# An antibody Fv against the copper chaperone PCu(A)C

The target, PCu(A)C from Betaproteobacteria (possibly a single domain): MISIQRLKLCGLLFTLFCAGAAQAQTVTVRDAWIRGTVQGQSATGAFMELTAKAHARLVAASSPVAGVAEVHNMRMENGVMRMFPVAGIDIPAGRSVKLASGGYHVMLMQLQKPLNAGDKVPLSLTFELADKKRETVELSVEVRDVRGQPVKSHHGH

The starting Fv: VH: QVQLQQSGAELVRPGTSVKMSCKAAGYTFTDYHMGWIKQRPGHGLEWIGDIDPDDGETNYNEKFKVKATLTADTSSVTAYMQLSSLTSEDSAIYYCTRYYFPMPEYWGQGTLVTVSA VL: DIVMTQSPSSLAMSVGQKVTLSCKSSQSLSNTKPPIYFLAWYQQKPGQSPKMLVYFASDRHSGVPDRFIGSGSGTDFTLTISSVQAEDLADYFCQQSFKLPFTFGAGTKLELK

Backbone model:
């Protein structure tokens, strides 16, 4: 008896491209994190780096963990500290804008529970583009300890 | 773990200068302002000034504006304070402190300066 | 300059007692609605550098025991230690970061009986 075996054709043309569809996303959010809180704290900051392919403006933020989320600035004006909501943060084309302690940031207020280091927090950011259209970026943001370090047990050298 | 390691104690003569250092570790140096605070034995705390290491911008207490010079070196991850024209009134412990802007949050161990004739 | 006035200057207490420390500023430490006060409290144990206890008047810093309670508004601020422990022997300072130059109170020395 002769069984018919199908010959497996091993075509070894190695050209496997990960063909990613070109994303129309204008703003890239990198290194987003939230400063952790303990019981008795009602507010914290969210920090990140924003890079835009074309000019964009961060105009809104929201999160289910906060009753209010606002885009804020903090600066010294005539020797007096001011913290205030802003209508938006301009992100020039091809530039990085850092949201950090002592400048622009996203303020998360009316927190209902402590935000523990290692938690992942939903954060929605709304950008206004040059054509006045809006782009929303949905993030899952890591809560870091008060130092700004991840919970993971690793050390930089 | 935020660490602010300050340089060692200084014993110096009146009329000289001293430069002390504050080496930072455990965080991104350019993301936080660094302040400097004076404490004399049995005296309160006095704010000297602060620096943004990202752009070198400074704020000084007018009392210290001629006395103190604040700098930061991002390549060595170190903030510096120089005190000039030392007098006995400059004998104190000097702290560097990293802000949770605009408030001192983490403090170095202090540098003791003793000005002795 | 904003003057920060602390009272009492010193205080002796027994373990377990409630302590209330006062800090008054010569002007308001907020210009926001709702108000956010640029007021912090520090503990300095003998031979140590200061440690932040409270910031924005009422927010407890990470790792600070819940017996330390910051409160106040306008120009009147308090730090309450709800049940004093032996390790709470220290100097306590309030500090404002609202207006240059930033200033500290003269401190309250807490001693144990």
């Amino acid at each position: 008896m002769i069984s018919i075996q199908r010959l497996k054709l091993c075509g070894l043309l190695f050209t496997l491209f990960c063909a990613g569809a070109a994303q129309a996303q204008t703003v890239t959010v990198r290194d987003a994190w939230i400063r952790g809180t303990v019981q008795g704290q009602s507010a914290t900051g969210a920090f990140m780096e924003l890079t835009a392919k074309a000019h964009a403006r961060l105009v809104a933020a929201s999160s289910p963990v906060a009753g209010v989320a606002e885009v804020h600035n903090m600066r010294m004006e005539n020797g007096v500290m001011r913290m205030f909501p802003v209508a938006g943060i301009d992100i020039p084309a091809g530039r990085s804008v850092k949201l950090a302690s002592g400048g622009y940031h996203v303020m998360l207020m009316q927190l209902q529970k402590p935000l523990n280091a290692g938690d992942k927090v939903p954060l929605s950011l709304t950008f206004e583009l040059a054509d006045k259209k809006r782009e929303t970026v949905e993030l899952s943001v890591e809560v870091r300890d008060v130092r700004g370090q991840p919970v993971k047990s690793h050390h930089g050298h | 773990q935020v660490q602010l390691q300050q340089s060692g104690a200084e014993l110096v003569r009146p009329g000289t200068s001293v430069k002390m250092s504050c080496k930072a570790a455990g965080y991104t140096f350019t993301d936080y302002h660094m302040g400097w605070i004076k404490q004399r034995p049995g005296h309160g705390l006095e704010w000297i000034g602060d620096i943004d290491p990202d752009d070198g911008e400074t704020n000084y207490n007018e009392k210290f504006k001629v006395k103190a010079t604040l700098t930061a070196d991002t390549s060595s991850v170190t903030a510096y304070m120089q005190l000039s024209s030392l007098t006995s009134e400059d004998s104190a412990i000097y702290y560097c402190t990293r802000y949770y802007f605009p408030m001192p949050e983490y403090w170095g161990q202090g540098t003791l300066v003793t000005v002795s004739a | 300059d904003i003057v920060m006035t602390q009272s009492p200057s010193s205080l002796a207490m027994s373990v377990g007692q409630k302590v209330t420390l006062s800090c008054k500023s010569s002007q308001s430490l907020s210009n926001t609605k709702p108000p956010i006060y640029f007021l912090a409290w520090y503990q300095q144990k003998p031979g140590q550098s200061p440690k932040m206890l409270v910031y924005f008047a009422s927010d407890r810093h990470s790792g600070v025991p819940d017996r330390f309670i910051g409160s106040g508004s306008g120009t009147d601020f308090t730090l309450t230690i709800s049940s004093v422990q032996a390790e709470d022997l220290a100097d306590y300072f309030c500090q404002q970061s609202f207006k240059l130059p930033f200033t500290f109170g003269a401190g309250t020395k807490l001693e144990l009986k």

The site combines a methionine-rich patch (M74, M81, M83), basic residues (R35, K98, R147) and a polar loop around Q41. All structures and outcomes here come from computation, not experiment.

Binder residues are marked heavy or light and numbered sequentially along each chain. Each variant is compared with the template, the best design so far.

## Heavy CDR3 and its light-chain neighbours

Heavy Y100 lies against target R35, heavy F101 against target M74, M81 and G102, and light R60 hydrogen-bonds to the target's Q41 loop. Do heavy Y100D, heavy F101L and light R60N leave binding better or worse?

Prediction: worse. No reliable pose emerges, so contacts cannot explain the loss.

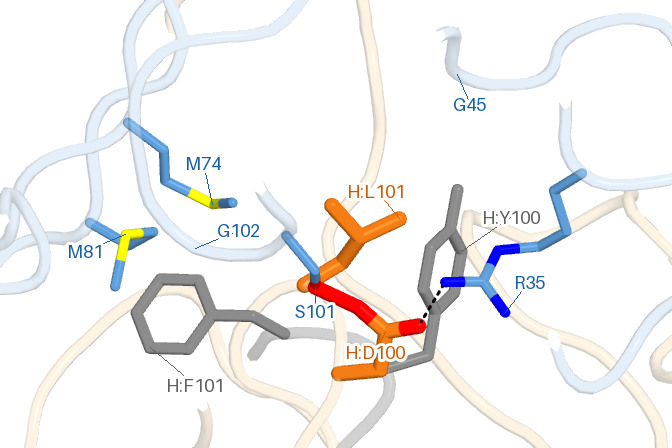
Heavy F101L and Y100D near target R35, M74 and M81, with old side chains gray, new ones orange and target residues blue. In every panel, a dashed line is a polar contact in that particular model; the discussion ignores those that don't recur across predictions.

Heavy F101L again replaces the ring beside target M74 and M81, while light Y55N changes a hydrogen-bond partner of target Q41. Does this pair compromise binding?

Prediction: no, it strengthens it, and this becomes the template. Heavy L101 meets target M74, M83 and S101, light N55 makes no lasting contact, and heavy D54 gains a salt bridge to target K98. Leucine may seat better among the methionines, though neither mutation is tested alone.

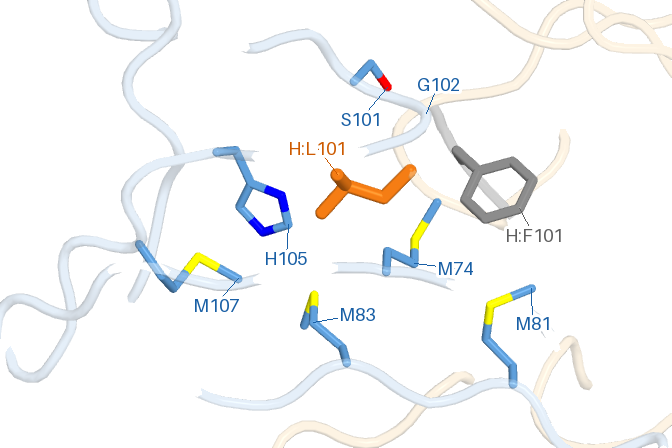
Heavy F101L among target M74, M81, M83 and S101.

Heavy L101 touches target M74 and M83, heavy M103 has no steady partner, and light F98 rests on target V80. Do heavy L101F, heavy M103Q and light F98L make the binder stick better?

Prediction: no, binding is worse. In a different pose, heavy F101 meets target R75, M76 and M81, light L98 keeps only its backbone bond to target M81, and heavy Q103 stays unengaged. The ring may fit poorly where leucine sat.

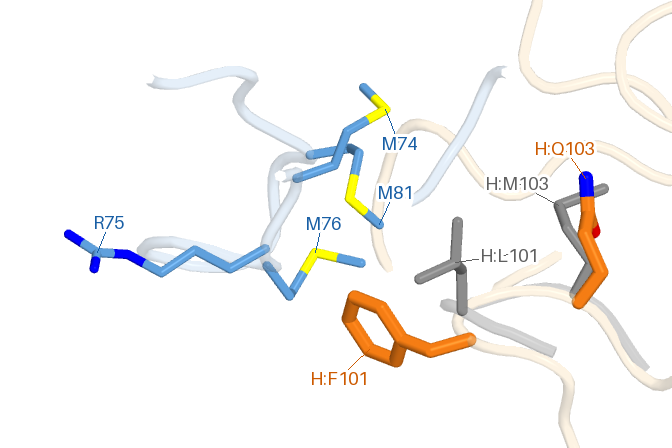
Heavy L101F and M103Q, overlaid near target M74, R75, M76 and M81.

## Around target Q41 and R35

Light D59 touches target Q41, light R60 bonds to it through its backbone, and light H61 grazes target R35 and V146. Would light D59Q, R60L and H61Y improve the design?

Prediction: no, a setback. Light Y61 reaches target V146 and R147, but the pose shifts, light Q59 only brushes the surface and light L60 disengages. Loosening the hold on target Q41 may outweigh the new packing.

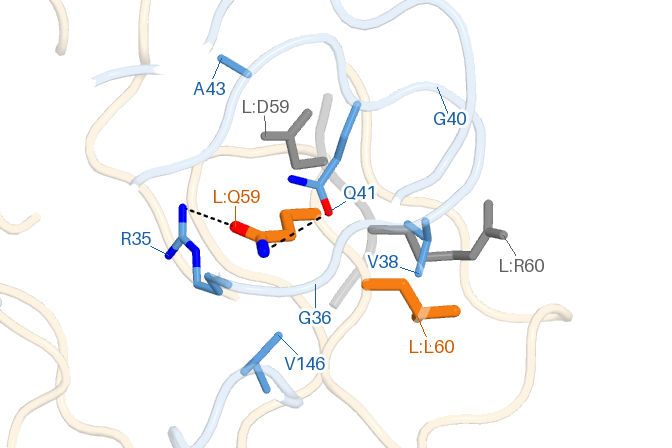
Light D59Q and R60L near target R35, Q41 and A43.

Heavy D31 pairs with target K98, heavy R98 sits near the like-charged target R35, and light S58 skims target G40. Which way, if any, do heavy D31E, heavy R98Y and light S58D move binding?

Prediction: sharply downward. Light D58 forms a salt bridge with target R35, but in a different pose where neither heavy position holds contact. Tidier charge pairing in one place apparently cannot replace the original arrangement.

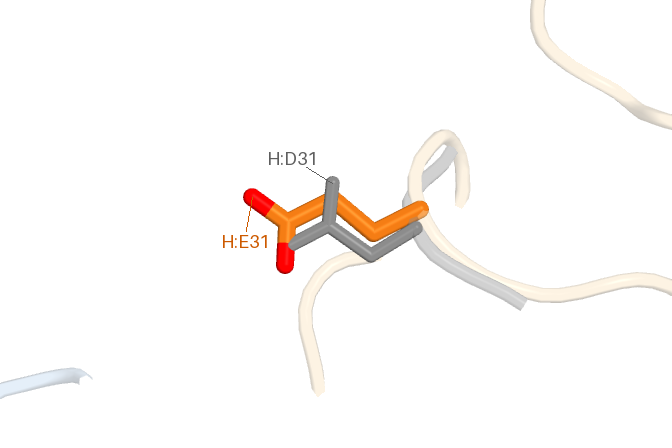
Heavy D31E in overlay, with no target residue close enough to draw.

## The methionine patch and its borders

Heavy L101 and light I36 both contact target M83. Do heavy L101F and light I36M leave binding better or worse?

Prediction: worse. Light M36 keeps that contact, but heavy F101 rests only on target M81, and heavy CDR1 loses contacts along target A100 to G102. Again, the ring may seat less well.

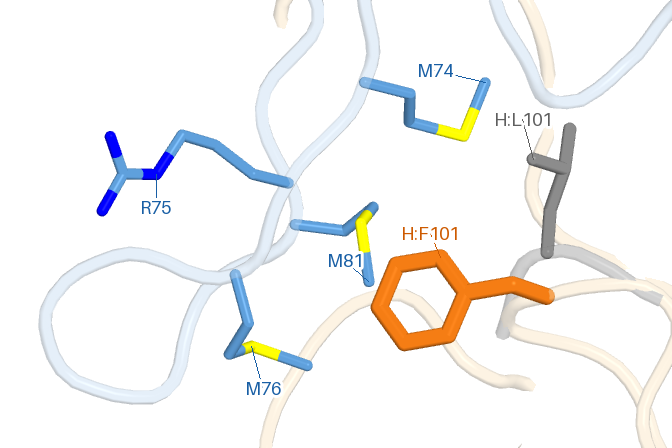
Heavy L101F, overlaid near target M74, M76 and M81.

Heavy Y100 lies against target R35 and F47, while light S58 and S97 graze target G40 and M81, respectively. Do heavy Y100W, light S58N and light S97M compromise binding?

Prediction: yes. The pose shifts, heavy W100 keeps target R35 but loses F47, and heavy CDR1 contacts fall away. Neither light mutation adds a contact. Tryptophan may be too bulky here.

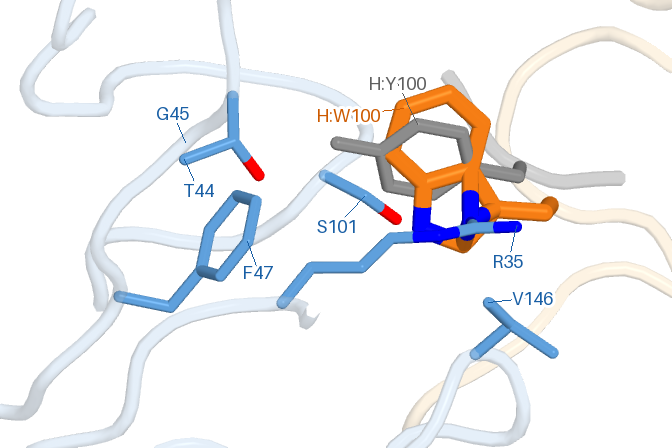
Heavy Y100W beside target R35, G45 and F47.

Light T32 brushes target M83, light F38 presses against it, and light D59 touches target Q41. Do light T32S, F38L and D59F make the binder stick better?

Prediction: yes, binding improves, giving a new template. Light S32 stays peripheral, L38 meets target M81, and F59 covers target Q41 and A43. Heavy P102 gains target M83, perhaps using room freed by the smaller leucine, though credit cannot be divided.

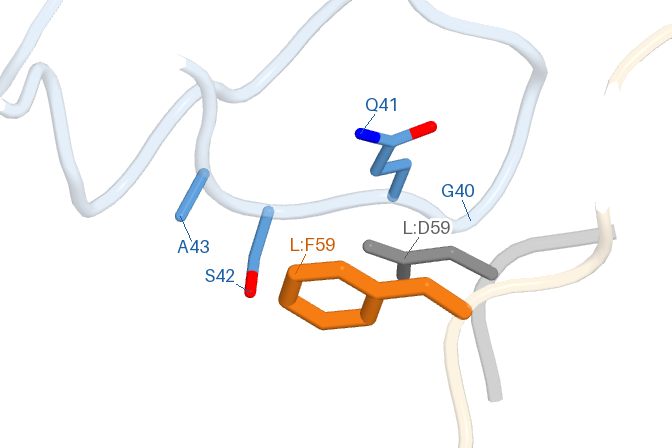
Light D59F beside target Q41, S42 and A43.

## The first and second CDRs and their surroundings

Heavy Y27 skims target R147, heavy T30 hydrogen-bonds to target K98, and light F59 covers target Q41 and A43. Would heavy Y27M, heavy T30N and light F59R be an improvement?

Prediction: no, a major setback, with no dependable pose. An arginine near target R35 could be repelled, but that is conjecture.

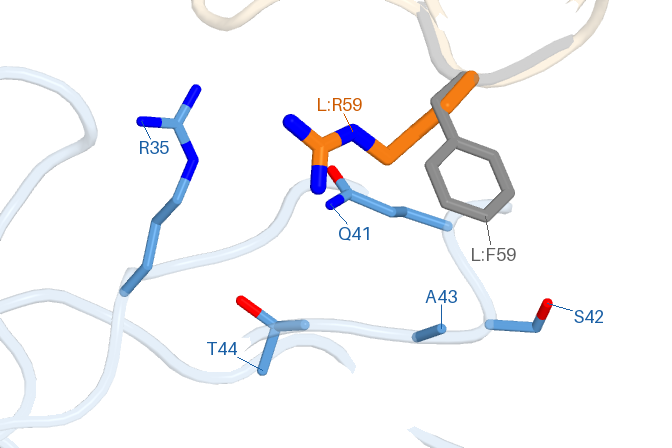
Light F59R, overlaid near target R35, Q41 and A43.

Heavy L101 and light I36 share target M83, and light F98 rests on target V80. Which way do heavy L101Y, light I36F and light F98Y move binding?

Prediction: steeply downward. Light Y98 preserves its contacts and light F36 reaches target M74 and M83, but the pose shifts and heavy Y101 touches only target M81. Extra rings may crowd the patch.

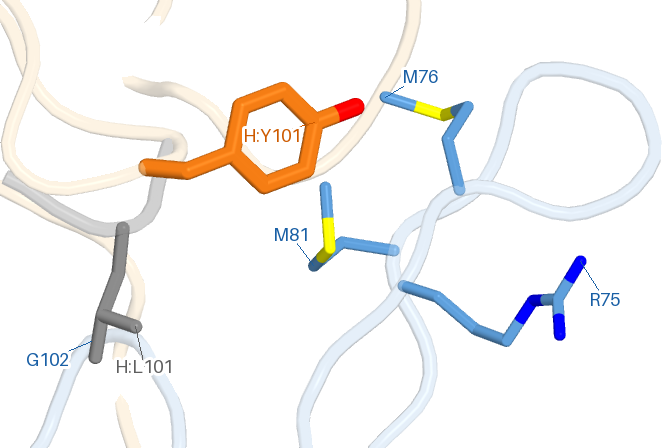
Heavy L101Y, overlaid near target R75, M76 and M81.

Heavy D54 pairs with target K98, heavy Y106 lies against target R147, and light F56 against target M83. Do heavy D54E, heavy Y106L and light F56L leave binding better or worse?

Prediction: much worse. Light L56 retains its contact, but heavy E54 and L106 lose theirs. The salt bridge may depend on side-chain length, and leucine lacks a flat face for arginine.

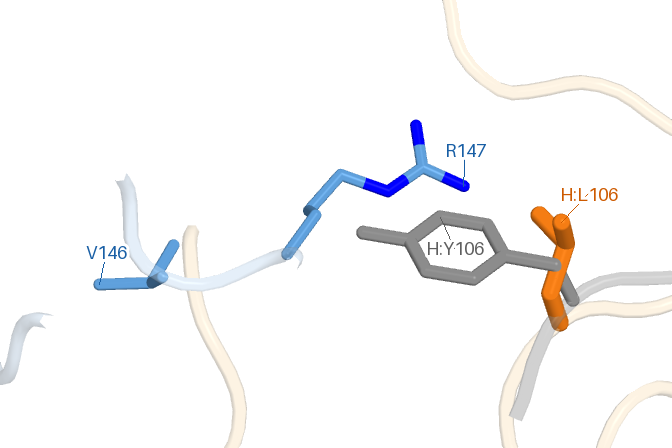
Heavy Y106L near target V146 and R147.

Heavy H33 touches target G102, and light F59 covers target Q41 and A43. Do heavy H33P and light F59D compromise binding?

Prediction: no, they strengthen it and enter the template. Heavy P33 keeps the glycine contact, and light D59 now hydrogen-bonds to target S42. Salt bridges appear from heavy D50 to target R82 and from heavy D52 and D55 to target R75, plausibly driving the gain. Both aspartate and phenylalanine have now featured in improvements at light 59, so context probably matters.

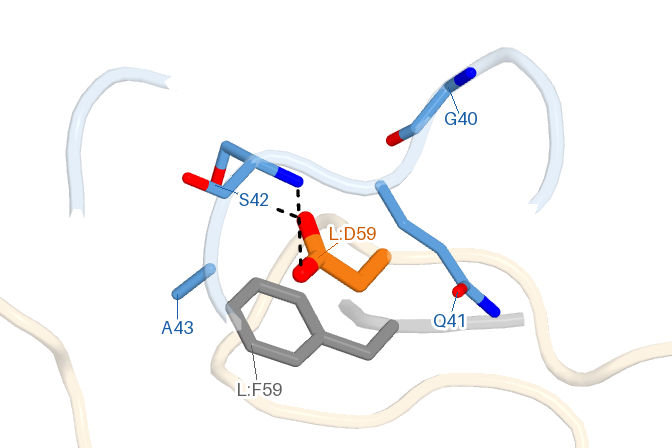
Light F59D beside target Q41, S42 and A43.

## The CDR3 loops and the charged rim

Heavy D31 pairs with target K98 and heavy E105 with target R35, while heavy L101 nestles among target F47, M83, H105 and M107. Do heavy D31N, L101H and E105Q make the binder stick better?

Prediction: no, binding is far worse, and no trustworthy pose results. Neutralizing the acids and putting a polar ring in a greasy pocket could each contribute.

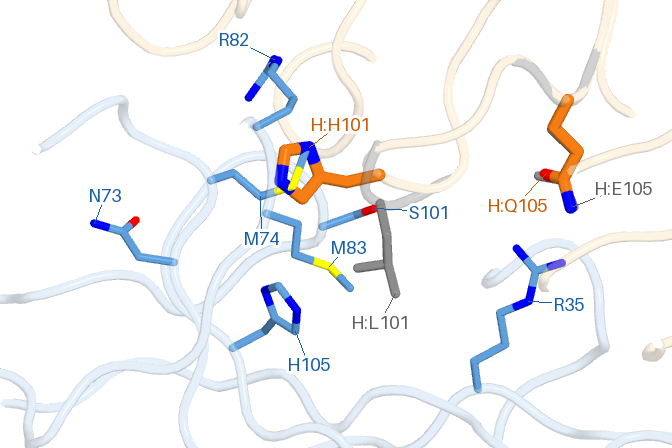
Heavy L101H and E105Q, overlaid near target R35, M83 and H105.

Heavy P102 contacts target M74, R82 and M83, while heavy Y106 only grazes target R147. Would heavy P102F and Y106D improve the design?

Prediction: no, a large setback. Heavy D106 gains a salt bridge to target R147 and heavy F102 meets target M74, M81 and G102, but heavy D31 loses backbone bonds to target S101 and G102. Proline may have been holding the loop in shape.

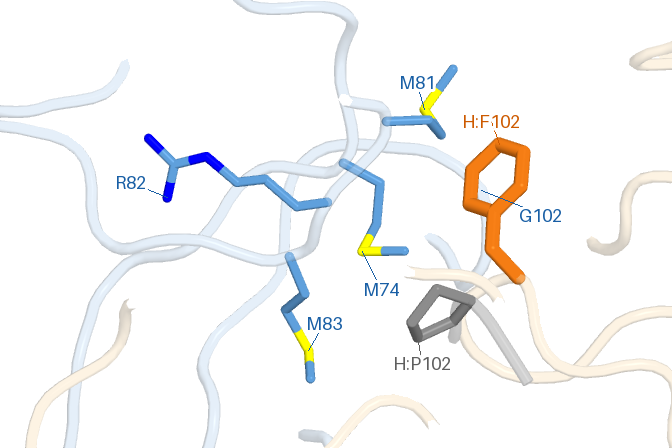
Heavy P102F among target M74, M81, R82 and M83.

Heavy E105 pairs with target R35, light D59 bonds to target S42, and light S62 touches target V146. Which way do heavy E105Q, light D59L and light S62T move binding?

Prediction: far downward, without a credible pose. Both variants containing heavy E105Q end this way, suggesting, without isolating it, that the charge matters.

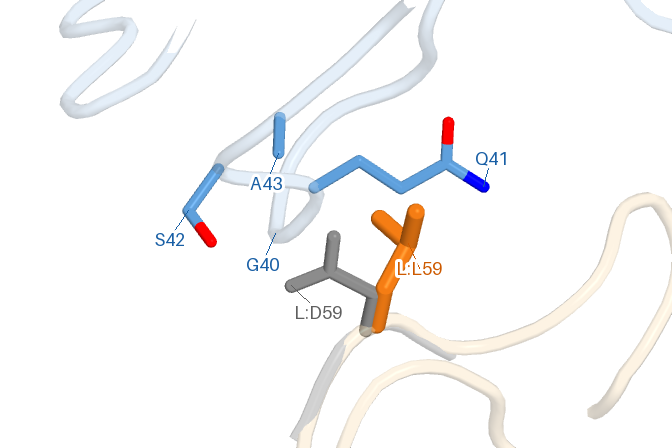
Light D59L, overlaid near target Q41, S42 and A43.

Light S32 brushes target E70 and H72, light S62 touches target V146, and light F102 lies against target R82. Do light S32T, S62H and F102N leave binding better or worse?

Prediction: better, and all are kept. Light H62 extends to target R147, light N102 hydrogen-bonds to target R82, and light T32 stays marginal. Broader coverage and a polar partner for arginine may explain the gain.

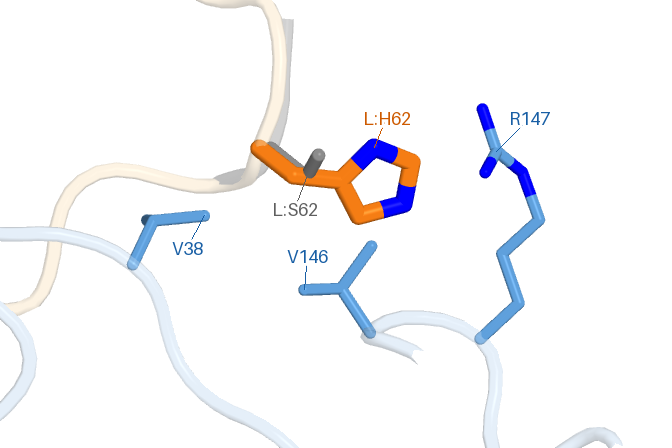
Light S62H near target V38, V146 and R147.

## What this target wants

That variant is the best overall, predicted to bind far better than the start, with a confidently modelled interface. It carries heavy H33P and F101L, and light F38L, Y55N, S62H and F102N.

Its sequence: VH: QVQLQQSGAELVRPGTSVKMSCKAAGYTFTDYPMGWIKQRPGHGLEWIGDIDPDDGETNYNEKFKVKATLTADTSSVTAYMQLSSLTSEDSAIYYCTRYYLPMPEYWGQGTLVTVSA VL: DIVMTQSPSSLAMSVGQKVTLSCKSSQSLSNTKPPIYLLAWYQQKPGQSPKMLVNFASDRHHGVPDRFIGSGSGTDFTLTISSVQAEDLADYFCQQSFKLPNTFGAGTKLELK

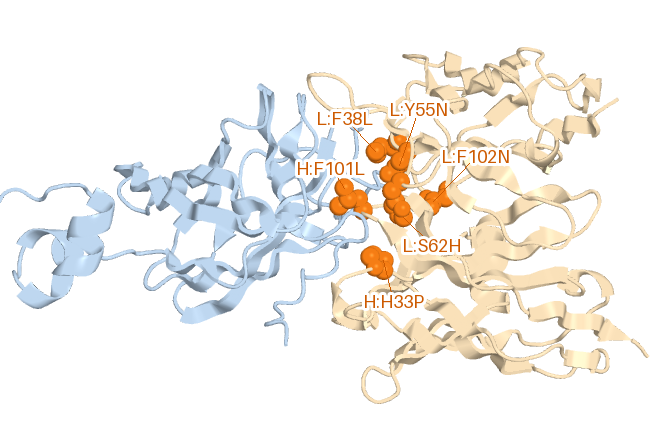
The final complex, target pale blue and binder pale orange, with side chains that differ from the start as orange spheres.

The predictions favor a compact hydrophobic centre: leucine at heavy 101 and proline at heavy 102 against target M74 and M83, supported by light I36 and L38, with tyrosine at heavy 100 against target R35 and F47.

Around it, they favor acids facing the target's basic residues: heavy D31 and D54 for K98, heavy D52 and D55 for R75, heavy D50 for R82, and heavy E105 for R35. Light D59 and N102 supply hydrogen bonds to target S42 and R82, while heavy Y106 and light H62 set rings against target R147.

They argue against rings at heavy 101 or 102, lengthening or neutralizing the acids at the salt bridges, and adding a charge pair at the expense of existing contacts. Because mutations always came in groups, each single-position preference remains an inference.